Tuning a minibinder against an ArsC family protein

The target is an ArsC family protein from Rhodobacterales, or possibly one domain of it. Its site spans loops and helices and is largely polar, rich in arginine and threonine.

Target sequence: MKLYGIKTCDTCRKALKALPNAEFIDVRATPLDRAELQRFLDAFGADLVNTRSTTWRGLSESERAADPLDQLVAHPTLMKRPVIDDGTLYLGWGKDVQAALT

The starting design is a helical minibinder of 93 residues: SSKLERARELFARLDLEILEELDNQFWFVREQFPAAEQKERIREATASQLEIFGVSPALAREILALLKSSELVSEIIKNPGEFFDEAIRRARQ

One side of the site includes target T8, C9, D10 and T11, and the other runs from target N50 to R57. The binder faces both with its second helix, supported by the third and sixth. Every structure and outcome here is computed, and none comes from a binding experiment. Each step edits the template, meaning the best design so far, and is compared with it.

1. What does S48R do in the binder's third helix? The modelled interaction gets stronger. The serine hydrogen-bonds to target D10, whereas the arginine lies against that aspartate and forms a salt bridge with it. Pairing the charges may help, although the arginine also comes near the positive target K14. Elsewhere, binder F28 and Q32 gain contact with target W93 and G94, and binder D23 loses a hydrogen bond to the target backbone. S48R enters the template.

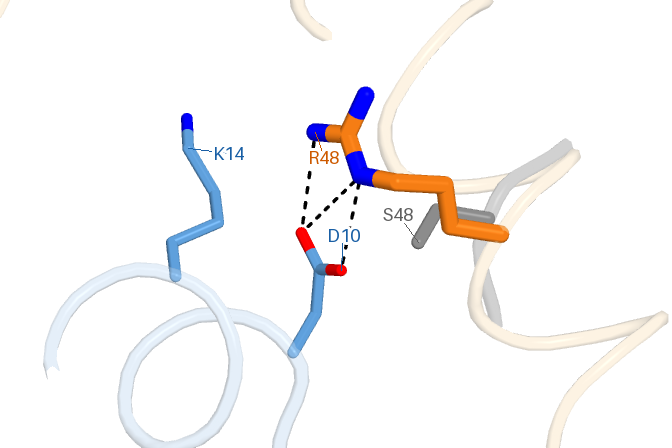
S48R beside target D10 and K14, with the old side chain in gray, the new one in orange and target residues in blue. Dashes in these pictures mark polar contacts in a single prediction; the text follows the consensus of the predictions, so the two can differ.

2. Can methionine stand in for tryptophan in the second helix, as W27M? The predicted interaction becomes far weaker, and the edit is dropped. Binder W27 rests against target R52, and with methionine the binder can no longer be placed reliably. A broad aromatic ring probably offers arginine a surface that a slim, flexible chain cannot.

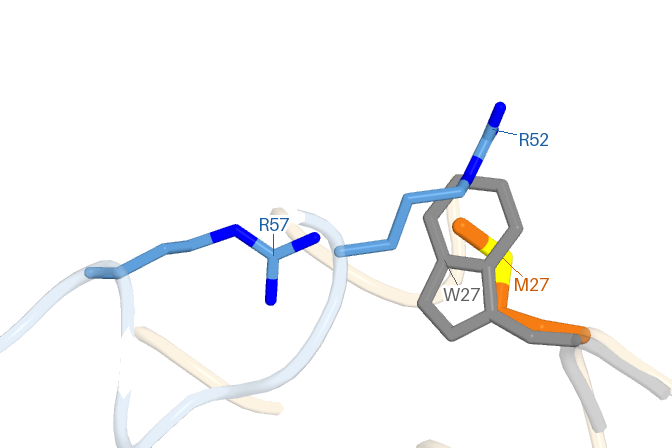
W27M with target R52 and R57.

3. What about W27D, which puts a negative charge at the same position? This too weakens the modelled interaction greatly. Aspartate could in principle pair with target R52, but no dependable arrangement of the complex emerges. A short acid seems a poor substitute for the ring's packing, so W27 stays.

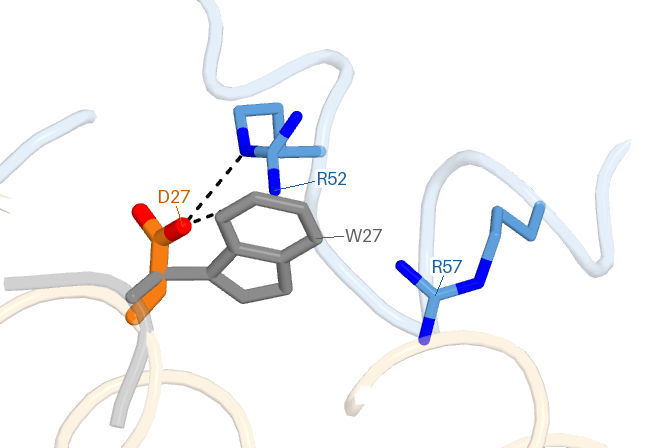
W27D near target R52 and R57.

4. How does D23N, turning an acid into an amide, affect the second helix's hold? It strengthens the computed interaction and is kept. Binder D23 touches target T54 and forms a salt bridge with target R57. Asparagine still touches T54, meets R57 through a hydrogen bond, and adds another to the backbone of target R52. An amide can donate hydrogen bonds as well as accept them, which may be worth more here than the charge.

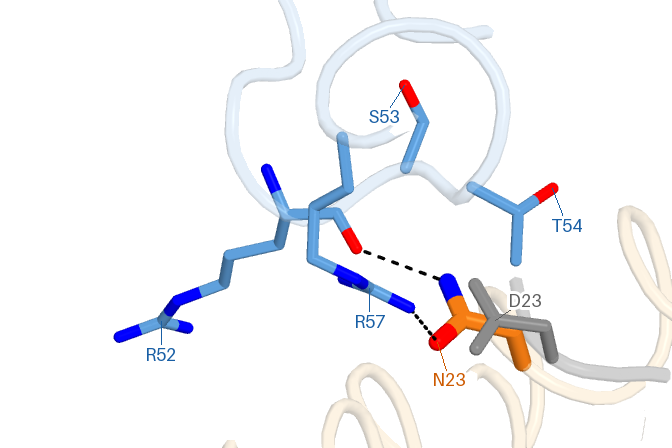
D23N among target R52, S53, T54 and R57.

5. Does Q25R suit the same helix? The modelled interaction gets weaker, so the template keeps glutamine. Both side chains hydrogen-bond to target T11, but only glutamine sits against target D10. Binder F28 also leaves target W93, while binder E17 gains packing against target R28. In this template, the losses seem to outweigh the gain.

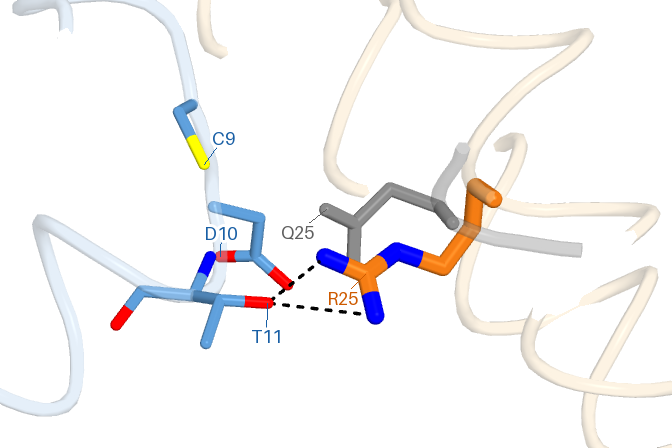
Q25R next to target C9, D10 and T11.

6. What follows from E20Q, another swap of acid for amide in the second helix? Predicted binding is much weaker, and the edit is discarded. Binder E20 hydrogen-bonds to both the side chains and the backbone of target T54 and T55, while the glutamine variant has no trustworthy placement. A carboxylate accepts hydrogen bonds on both oxygens, and this cluster of donors probably needs that.

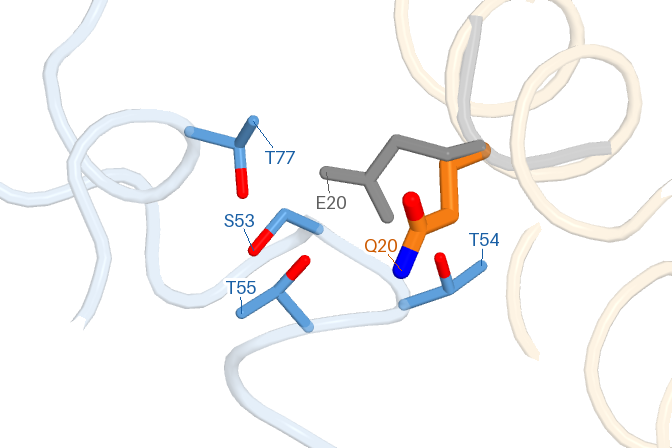
E20Q laid onto the template's pose, with target S53, T54, T55 and T77.

7. And how does E21T fare, one position along? The modelled interaction weakens sharply, leaving the template as it is. Binder E21 lies against target C9 and makes a salt bridge with target R81. With threonine, the binder's position becomes uncertain, plausibly because this short, neutral residue has neither the reach nor the charge.

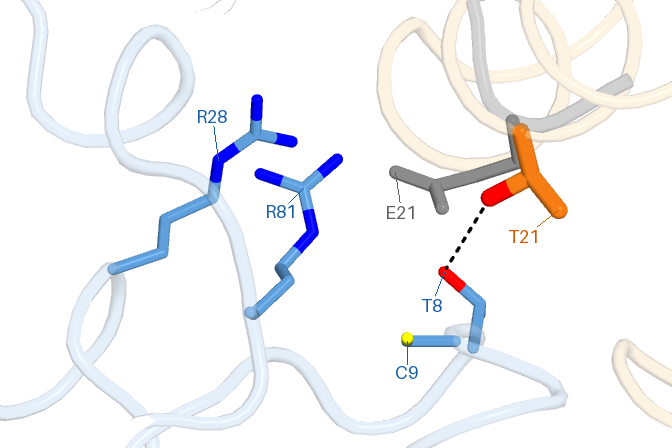
E21T with target T8, C9, R28 and R81.

8. What happens when R48S restores the original serine? The computed interaction is about the same, and R48 remains. The salt bridge to target D10 reverts to a hydrogen bond, and the positive charge near target K14 disappears. Binder Q49 gains contact with D10 as binder Q25 loses it. These trades may cancel, so the advantage of arginine in step 1 appears to depend on its surroundings.

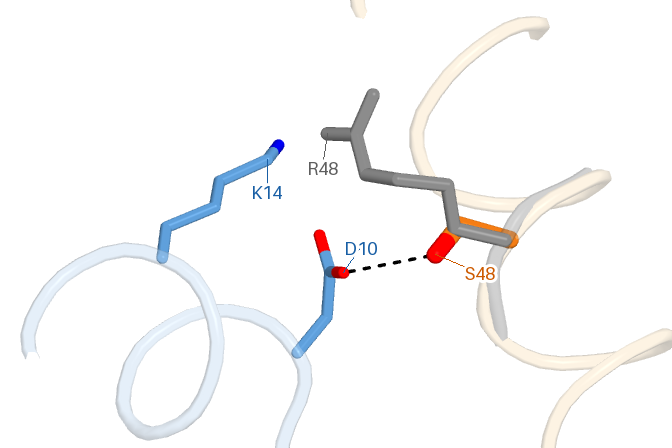
R48S beside target D10 and K14.

9. Does L19I, which shifts a side-chain branch in the second helix, make a difference? Predicted binding hardly moves. Neither leucine nor isoleucine keeps up any contact with the target, and the two are alike in size and greasiness. The template retains L19.

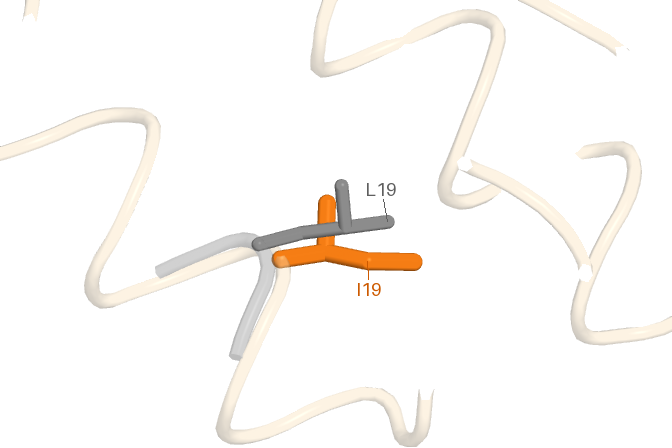
L19I, with no target residue near enough to be drawn.

10. What is the effect of F84L in the sixth helix? A weaker modelled interaction results, and F84 stays. The phenylalanine only grazes target T54 and R57, while leucine makes no lasting contact, and binder Q25 slips away from target D10. Such light contacts explain little, though the ring may also support its neighbors in the binder.

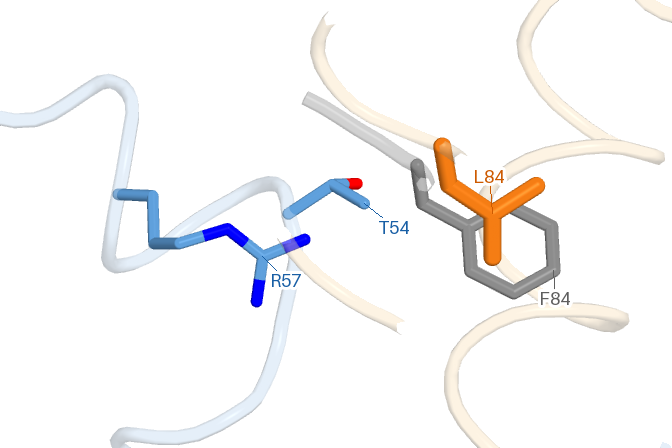
F84L near target T54 and R57.

11. How does the second helix respond to F28E, trading a ring for an acid? The predicted interaction grows stronger. Binder F28 leans on target W93, whereas glutamate hydrogen-bonds to target T11. A polar link to that threonine apparently outweighs losing both the aromatic contact and the packing of binder Q25 against target D10. F28E is carried forward.

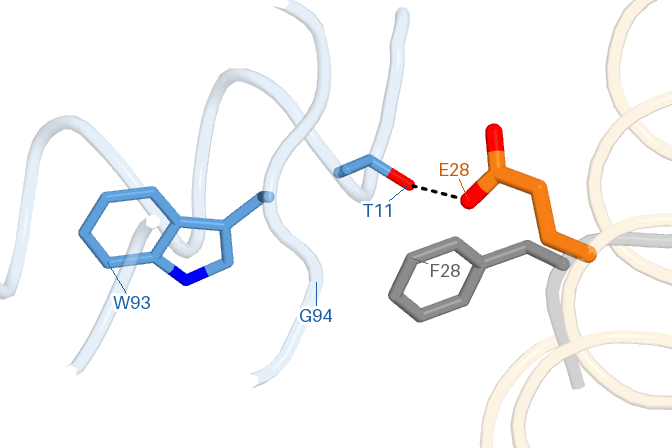
F28E with target T11, W93 and G94.

12. What of the opposite kind of trade, E17Y, earlier in that helix? It weakens the modelled interaction and is set aside. Binder E17 hydrogen-bonds to target T8 and forms a salt bridge with target R28, but tyrosine merely brushes the arginine. New packing between binder Q49 and target D10 does not seem to repay the lost polar bonds.

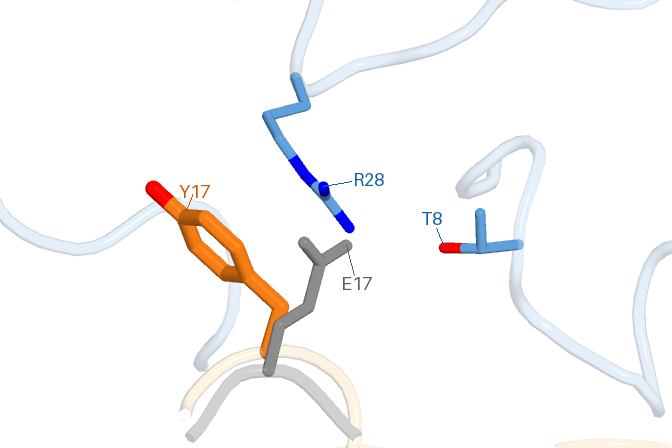
E17Y beside target T8 and R28.

13. What do N23D+W27F+A60R do together? Computed binding becomes far weaker, and none is adopted. Binder D23 regains its salt bridge with target R57 but gives up the backbone bond to target R52. Binder F27 still lies against R52, and R60, in the binder's fourth helix, has no stable target contact. Hydrogen bonds also vanish between binder N24 and target N50, and from binder Q25 and E28 to target T11. Earlier steps cast suspicion on the first two edits, but their shares cannot be separated.

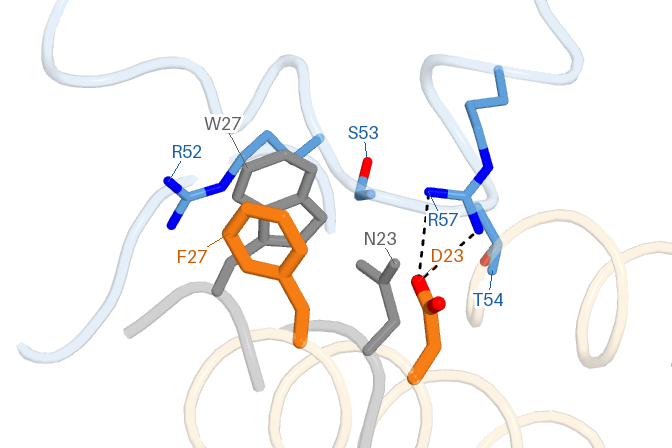
N23D+W27F among target R52, S53, T54 and R57.

14. Can a small polar residue serve in place of tryptophan, through W27S? The modelled interaction is much weaker, so W27 is retained. Serine offers little surface to replace the ring against target R52, and the prediction settles on no convincing complex. With hydrophobic, acidic and small polar replacements all faring badly, the large ring itself seems to matter.

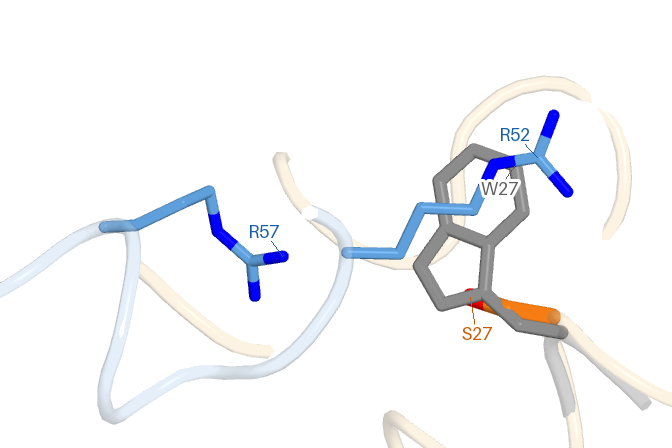
W27S laid onto the template's pose, with target R52 and R57.

15. How does the combination Q25R+A58G+E82A turn out? The modelled interaction gets stronger, and all three edits join the template. Binder R25 keeps the glutamine's hydrogen bond to target T11, though it approaches the like charge of target R81. Binder positions 58 and 82, in the fourth and sixth helices, hold no persistent target contact before or after. Binder E21 gains packing against target C9, as does binder Q49 against target D10, suggesting a subtly better fit. Q25R alone is unfavorable in step 5, so its companions or the now nearby binder E28 may alter its effect. No single edit can take the credit.

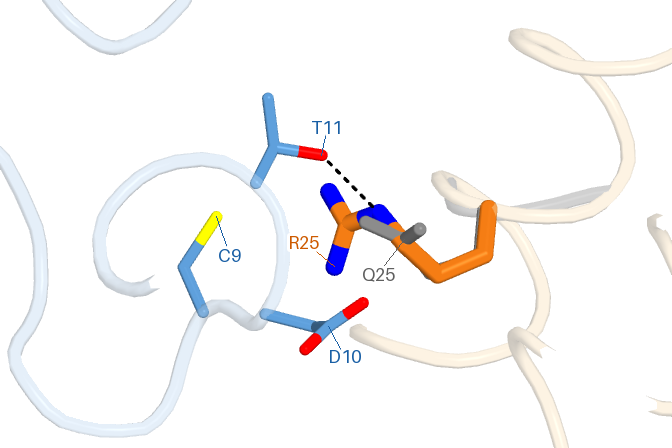
Q25R with target C9, D10 and T11.

16. Where does E17S, shortening a second-helix side chain, leave the design? Predicted binding weakens, and E17 stays. Serine keeps neither the hydrogen bond to target T8 nor the salt bridge with target R28. Binder E21 loses target C9, and binder R25 shifts from target T11 and R81 to a salt bridge with target D10, close to target K14. Since both tyrosine and serine fall short, glutamate's charge and reach probably count here.

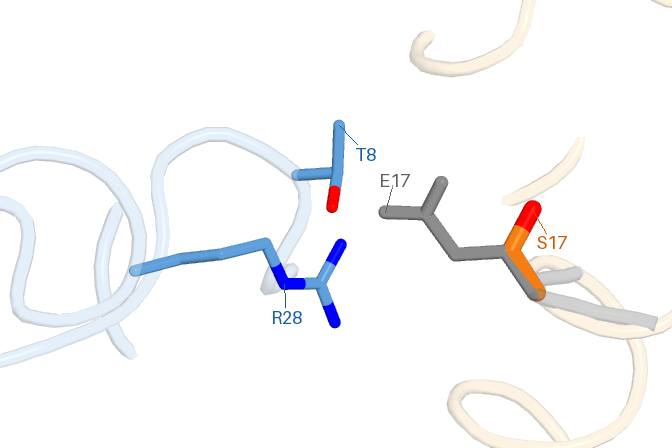
E17S near target T8 and R28.

17. What comes of trimming three side chains with E28D+F53L+I88A? The computed interaction weakens greatly, and the template is unchanged. Binder D28 only skims target T11 and R52, losing the glutamate's hydrogen bond. Binder L53 touches target T8 as phenylalanine does, but binder A88 loses the isoleucine's contact with target T54. Binder Q49 stops packing against target D10, and binder R25 moves away from target R81. Lost reach on both sides of the site is a plausible cause, though no edit is isolated.

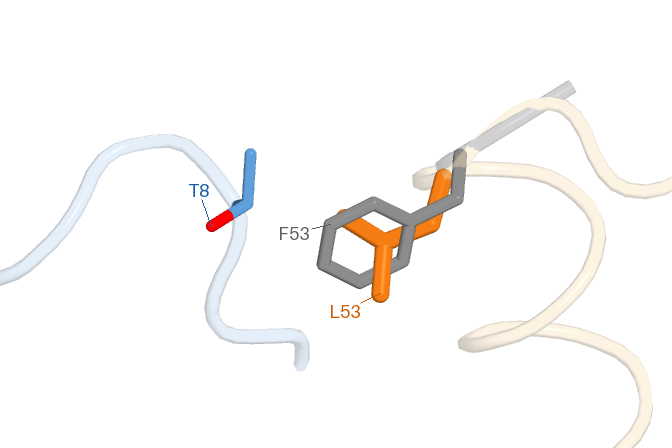
F53L beside target T8.

The best design is the template from step 15, carrying D23N+Q25R+F28E+S48R+A58G+E82A. Its modelled interaction is far stronger than that of the starting design, and its interface is predicted with confidence.

Final sequence: SSKLERARELFARLDLEILEELNNRFWEVREQFPAAEQKERIREATARQLEIFGVSPGLAREILALLKSSELVSEIIKNPGAFFDEAIRRARQ

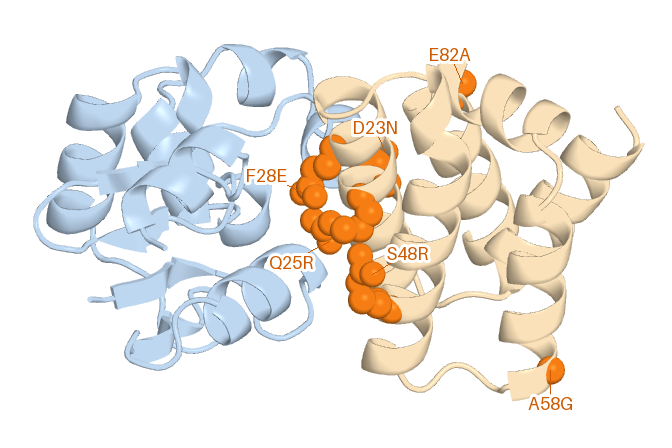
The whole final complex, with the target in pale blue, the binder in pale orange and side chains that differ from the start as orange spheres.

Against this target, the predictions favor a second helix that presents long acidic side chains and a broad aromatic ring. Binder E17 and E21 pair with target R28 and R81, binder E20 accepts hydrogen bonds from target T54 and T55, and binder W27 lies against target R52. Binder position 28 does better with a glutamate reaching target T11 than with phenylalanine. Acid is not preferred everywhere, however: binder position 23 favors an asparagine that bonds to the target backbone.

Around this core, binder Q49, I52 and F53 cover the region of target T8 and D10, while binder D85 and I88 meet target R57 and T54. Binder N24 and E31 engage target N50 and R52. None of these is tested alone. Binder position 48 accepts arginine or serine, and arginine at position 25 is favored only alongside other edits. The predictions argue most clearly against replacing binder W27 or removing the charge of E17, E20 or E21, and they also discourage shrinking F84 or trimming several contact residues at once.